Minibinder variants against a Saccharomycetales cysteine dioxygenase

Target sequence (cysteine dioxygenase, possibly a single domain of it): MATKSHQRPKSISTFQDLIDSIRKHLGTPRQLESNEIDHVYLQEILKEYHSNEKEWEKYALSDPSKSYSRNGVENISCNANVLILVWQPGKSSFIHDHANAHCVMKILKGSLTEKLYKVQPLEEDENNLECFKETILHTNQVAYINDSIGLHKMVNADPNEIAVSLHLYTPPYAHLHGCSFYEEKNGKRHHVLMSKLYSWKGKKIIGINDSRVG

Starting binder sequence (68 residues): SLAEEVIKEIKERHPEEYEEFEVIVEDAIERLEEAGNEKLLTKLLKMAQGGSEGLLDYIVFIRNRELN

Folding the sequences together gives this model.
Amino acid sequence: MATKSHQRPKSISTFQDLIDSIRKHLGTPRQLESNEIDHVYLQEILKEYHSNEKEWEKYALSDPSKSYSRNGVENISCNANVLILVWQPGKSSFIHDHANAHCVMKILKGSLTEKLYKVQPLEEDENNLECFKETILHTNQVAYINDSIGLHKMVNADPNEIAVSLHLYTPPYAHLHGCSFYEEKNGKRHHVLMSKLYSWKGKKIIGINDSRVG
Amino acid sequence: SLAEEVIKEIKERHPEEYEEFEVIVEDAIERLEEAGNEKLLTKLLKMAQGGSEGLLDYIVFIRNRELN
Repeated sequence: MATKSHQRPKSISTFQDLIDSIRKHLGTPRQLESNEIDHVYLQEILKEYHSNEKEWEKYALSDPSKSYSRNGVENISCNANVLILVWQPGKSSFIHDHANAHCVMKILKGSLTEKLYKVQPLEEDENNLECFKETILHTNQVAYINDSIGLHKMVNADPNEIAVSLHLYTPPYAHLHGCSFYEEKNGKRHHVLMSKLYSWKGKKIIGINDSRVG
Repeated sequence: SLAEEVIKEIKERHPEEYEEFEVIVEDAIERLEEAGNEKLLTKLLKMAQGGSEGLLDYIVFIRNRELN
């Protein structure tokens, strides 16, 4: 049972309840920085939601031509982005950081494996990144990462079934400024700007130049 | 299309790099296709065919420039 005043056991039964709770917590027009955000509370409310596919399936657009699709669900003022990612069988992300922001992730369908990596010192020769922790996350489980914990790579290890995950990014620093990805075999860092979303609120974005959503 | 040829060549000759960085590689090439930049697409095709070291570096550089 949560001991914090804004953690209530009665409140999150639907996907919309989850979105509303995030908005209640982060929806201030004042720009919040990472150290002002209670990521433990956010993890607790994500854990409280029990995934019901009928409630989020309209957002979960699949792109079989890519390892995963990034589907926009909600922007919470200037303080958070909520995405749903659909992972093709056997596919993974690259190893990446989170631009000094919080990432709270919930598995909505299937399973994802999270591999954690430590950042190597830039002044040394490039070396293989080594996974120091591997966790299999099942439907309804929640994981949290920030850059002080490390880098991560997400893998859908199922050869036959998609996986679906919800991602809460707060503050939305990566959306604004990009993040870094790292080559596994040599640790080389690349700074990248974020791609446009595959869909917005259940509607596929057509063409790279469709700026109405982004 | 030329963009499809570039992606196919990268998949064939640089499969580990493609698998690891698929999202970045495909996004960069799709942006060049949308912009009609056949010159850069042709250069990427030649680099992929020649096994050019630094292909990923160049793709990331181009993509960041196109996004800025």

The site combined target strands, carrying Y68, F181, E183, K188 and H190 to V192, with loops that included K66, S67, F94, E184, L193 to K196 and I208. All structures and binding effects described here were predicted by a model, and none is an experimental finding.

The starting binder met this surface with helices 2 and 4. On helix 2, F21, V23 and I24 lay against a largely aromatic patch formed by target Y68, F94 and F181, with acidic binder residues around them. Helix 4 contributed L56 and V60 against target F181, along with polar contacts from D57, R63 and N64. Each variant was made from, and compared with, the best design up to that point, called the parent sequence.

V23I/D57H left computed binding about level, and the parent sequence was kept. On helix 2, the larger I23 retained the contact with target Y68 and also reached K66. On helix 4, H57 gave up the aspartate's salt bridge to target K188 and only grazed H190. The replacements may have offset each other, or both may have mattered little.

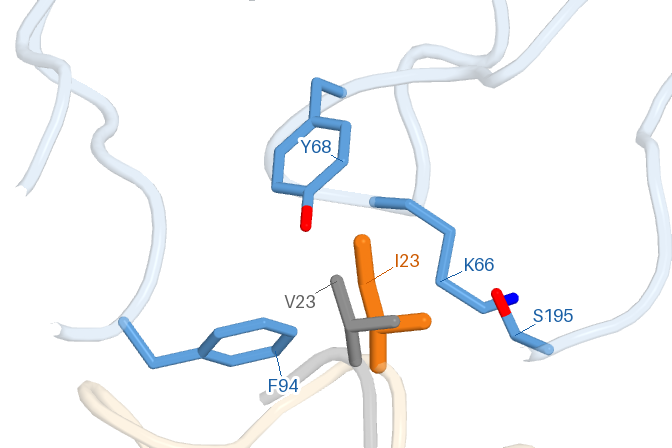
V23I beside target K66, Y68, F94 and S195, with the old side chain in gray, the new one in orange and target residues in blue. The close-ups each come from a single predicted structure, whose polar contacts are dashed; the description keeps to bonds found in a majority of the models.

E20K/E34D was predicted to diminish binding and was dropped. In the parent sequence, E20 hydrogen-bonded to the backbone of target E184, despite the like charge nearby, and E34 rested against target I208. The variant could not be placed reliably on the target. Losing the backbone bond or shortening residue 34 could each have contributed.

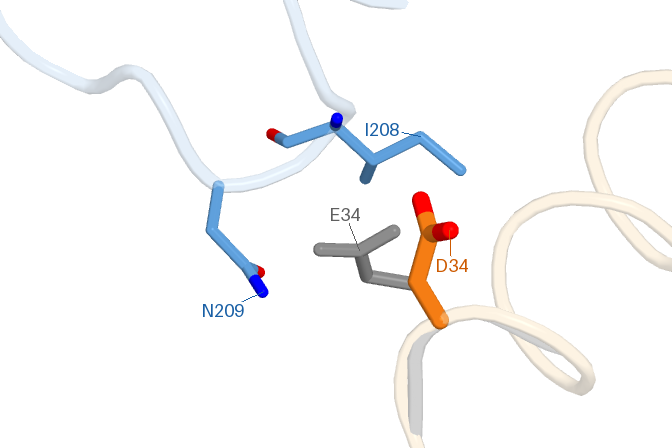
E34D near target I208 and N209, with the variant laid onto the earlier design's pose.

H14M scored below the parent sequence in the model and was discarded. Binder H14 sat in a loop with no lasting target contact, and the variant's placement was uncertain. The contacts did not explain the result, although an effect on the loop leading into helix 2 was conceivable.

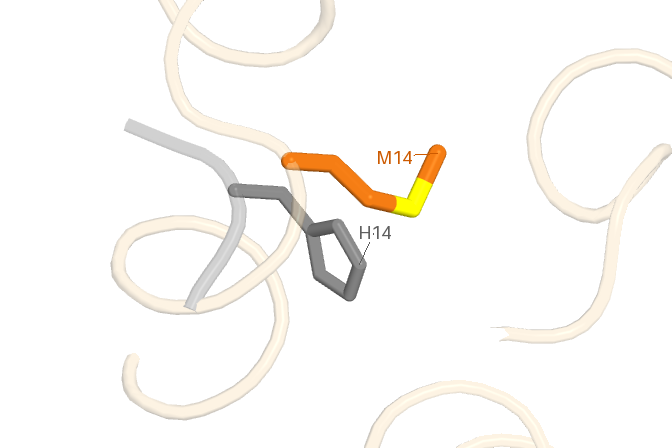
H14M, with no target residue close enough to be drawn.

With F21H/E22D, computed binding went down, and the pair was set aside. Binder F21 had nestled against target F94, F181 and E183, while E22 had touched K66 and hydrogen-bonded to S67. No dependable complex emerged. A smaller, more polar histidine plausibly suited the aromatic patch less well, but the two replacements were not separated.

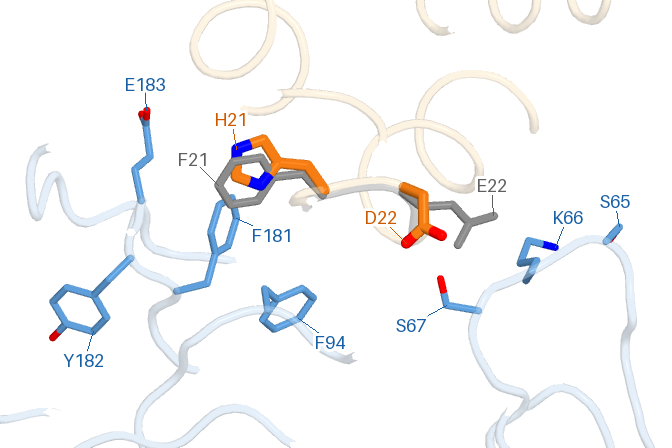
F21H/E22D laid onto the earlier design's pose, near target K66, S67, F94, F181 and E183.

E22D/D27E gave a large predicted gain and became the parent sequence. The shorter D22 sat against target S67, keeping the hydrogen bond and adding one to its backbone. Further along helix 2, D27 had only brushed target S195, whereas E27 hydrogen-bonded to S195 and to the backbone of K196. Both carboxylates thus appeared better placed on the target's loops, though the credit belonged to the pair. The result also suggested that F21H had been the costly part of the previous variant.

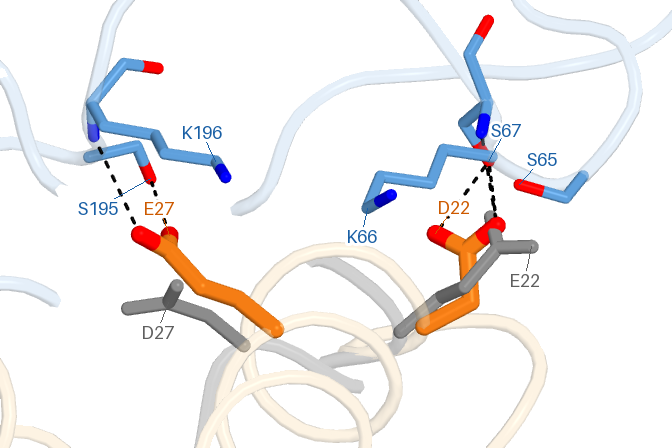
E22D/D27E with target S65, K66, S67, S195 and K196.

E27D/A35L was far less likely to bind, by the model, and was not kept. Shortening residue 27 removed the glutamate that had reached target S195 and K196, while A35, also on helix 2, had no regular partner on the target. With no trustworthy structure of the complex, neither replacement could be singled out.

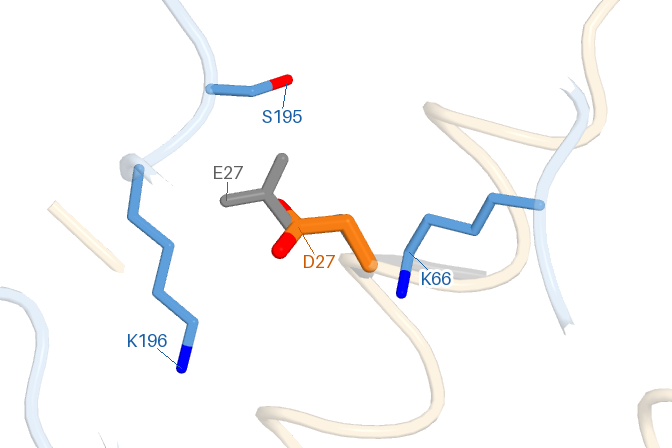
E27D near target K66, S195 and K196, with the variant laid onto the earlier design's pose.

For E9A/E27D, computed binding probably went down, and the parent sequence stayed. Residue 9, on helix 1, stood clear of the target in both forms. D27 only skimmed target S195 and K196, and binder R63 also lost its hydrogen bond to S195. In this background, the shorter acid seemed to hold that loop less well, though a contribution from E9A could not be excluded.

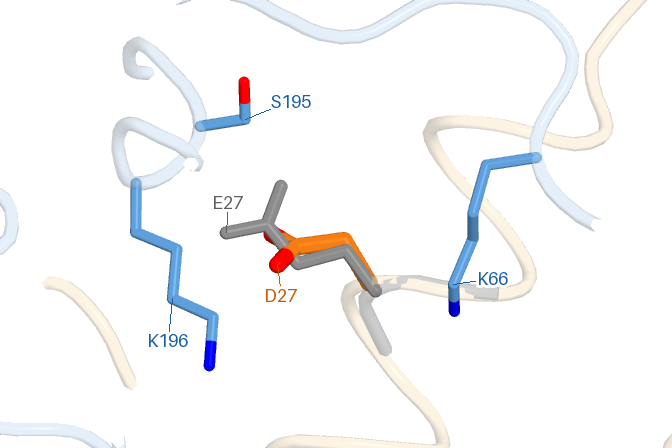
E27D with target K66, S195 and K196.

E26D produced a predicted loss and was rejected. On helix 2, E26 had lain against target K66, but D26 made only glancing contact with S65 and K66. Since the charge was unchanged, the missing methylene was the likely cause. An added contact between binder L56 and target F181 evidently did not compensate.

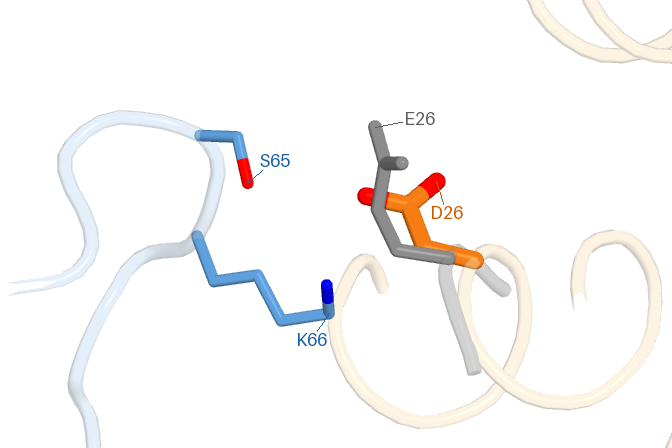
E26D beside target S65 and K66.

E17L/A35L/Q49E was predicted to boost binding, and all three replacements entered the parent sequence. Residues 17 and 35 on helix 2 and residue 49 on helix 3 had no consistent target contact before or after. Binder E27 even lost its bond to the target K196 backbone, and R63 its bond to S195, so the contacts did not account for the gain. Leucine favors helices and might have steadied helix 2.

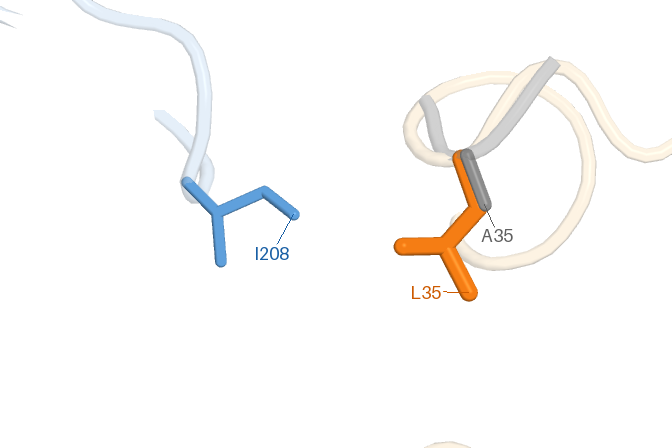
A35L near target I208.

Computed binding went down sharply with E16Q/V23A/D57N, which was abandoned. Binder E16 had made no persistent contact, but V23 had sat against target K66 and Y68, and D57 had formed a salt bridge with K188. The model found no convincing placement. Because D57H had been tolerated alongside V23I, the loss of bulk at 23 was a reasonable suspect, though it was not isolated.

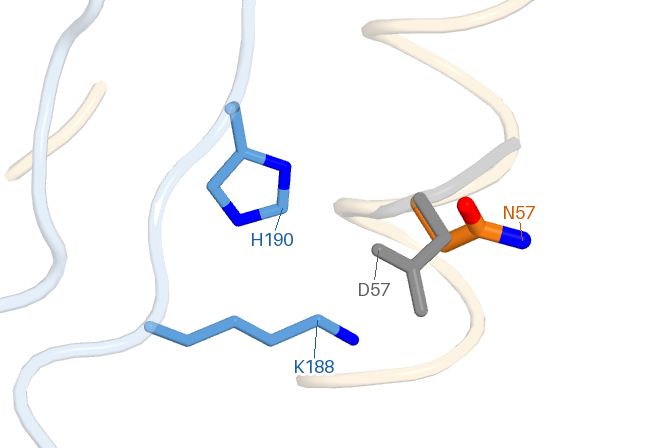
D57N near target K188 and H190, with the variant laid onto the earlier design's pose.

V23T/E27T scored far below the parent sequence in the model and went no further. T23 left target K66 and Y68 for R212. Residue 27 lost K66 and its hydrogen bond to S195, ending up in faint contact with target I208 to D210. Binder D22 also let go of target S67, and E26 of K66. Helix 2 had apparently slipped from its seat once both a nonpolar side chain and a negative charge were taken away.

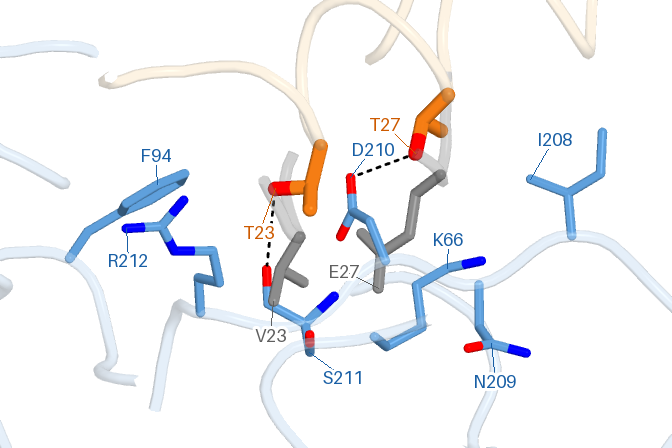
V23T/E27T with target K66, F94 and I208 to R212.

E27D on its own was more likely to bind, by the model, and became the parent sequence. E27 had touched target K66 and hydrogen-bonded to S195; D27 instead formed a salt bridge with K66 and lay against K196. Binder E30 gained a salt bridge to K196, and R63 moved its backbone bond from target L193 to M194. Pairing the acids with these lysines plausibly drove the gain. Earlier variants containing E27D had fared differently, so the preferred length seemed to depend on the rest of the binder.

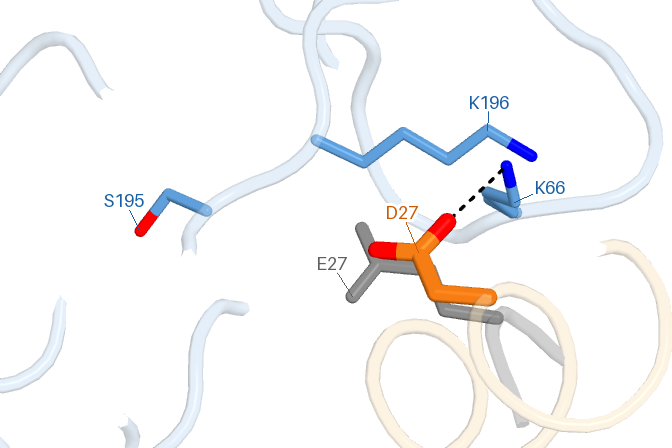
E27D alongside target K66, S195 and K196.

E20L brought a large predicted loss and was not adopted. The hydrogen bond from binder E20 to the target E184 backbone disappeared, L20 only grazed target F94, and binder D27 lost contact with K196. Leucine's side chain cannot hydrogen-bond, and that bond apparently outweighed any repulsion between the glutamates. The earlier E20K/E34D result fitted this reading.

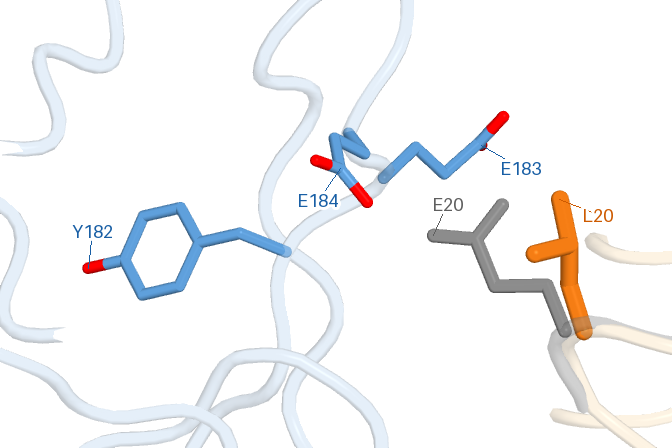
E20L with target Y182, E183 and E184.

Y18P/R63K was predicted to diminish binding greatly, leaving the parent sequence in place. Binder Y18 had scarcely met target S65, while R63 had hydrogen-bonded to the backbone of M194. The variant's position on the target was unresolved. Proline could have distorted helix 2, and lysine offers less reach and fewer hydrogen-bonding options than arginine, so either might have been responsible.

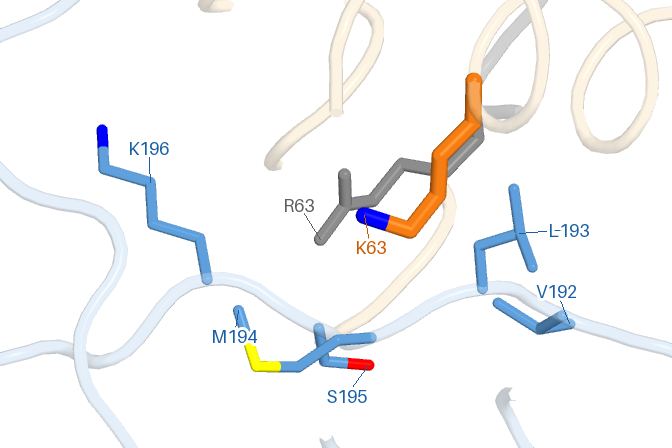
R63K near target V192 to K196.

E53S made no appreciable difference to computed binding and was not carried forward. Neither glutamate nor serine at this binder loop position kept in contact with the target, consistent with a tolerant spot outside the interface.

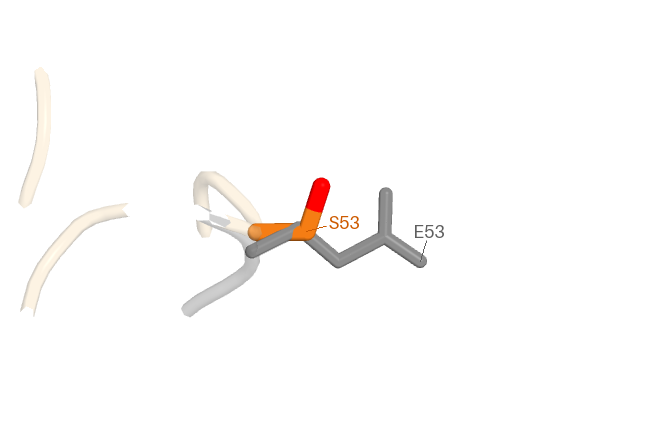
E53S, with no target residue within drawing range.

The best design overall carried E17L/E22D/A35L/Q49E, with residue 27 back at its original aspartate. It scored far above the starting binder in the model, and its interface was predicted with confidence. In this complex, binder L35 rested against target I208, and E34 had joined E30 in pairing with target K196.

Final binder sequence: SLAEEVIKEIKERHPELYEEFDVIVEDAIERLEELGNEKLLTKLLKMAEGGSEGLLDYIVFIRNRELN

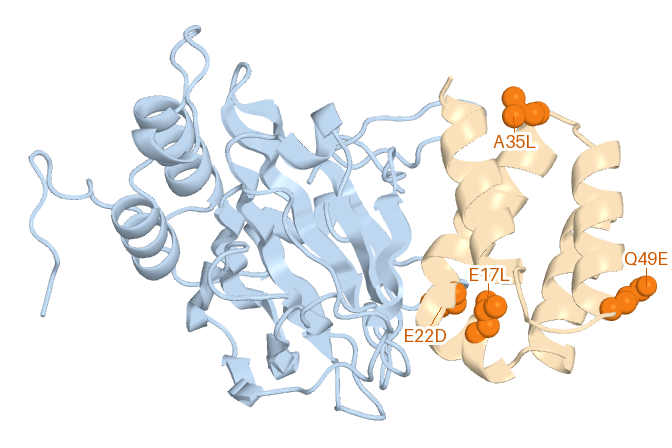
The whole final complex, with the target in pale blue, the binder in pale orange and side chains that differ from the start as orange spheres.

For this target, the predictions favored a nonpolar center on helix 2: an aromatic ring at binder position 21 against target F94 and F181, I24 beside it, and valine or perhaps isoleucine at 23 against Y68. Around that center they favored acids of the appropriate length. These were glutamate at 20 for the target E184 backbone, aspartate at 22 for S67, glutamate at 26 against K66, and D27, E30 and E34 facing K66 and K196, with the best length at 27 depending on context. Helix 4 completed the modelled interface with nonpolar L56, V60 and L67 and with backbone hydrogen bonds from R63 and N64, although most of these were never varied.

The clearest things to avoid, by the model, were leucine at binder position 20, a shorter acid at 26 and methionine at 14. Evidence from combined replacements also argued, less directly, against histidine at 21, a small or polar residue at 23, removing the charge at 27, proline at 18 and lysine at 20 or 63.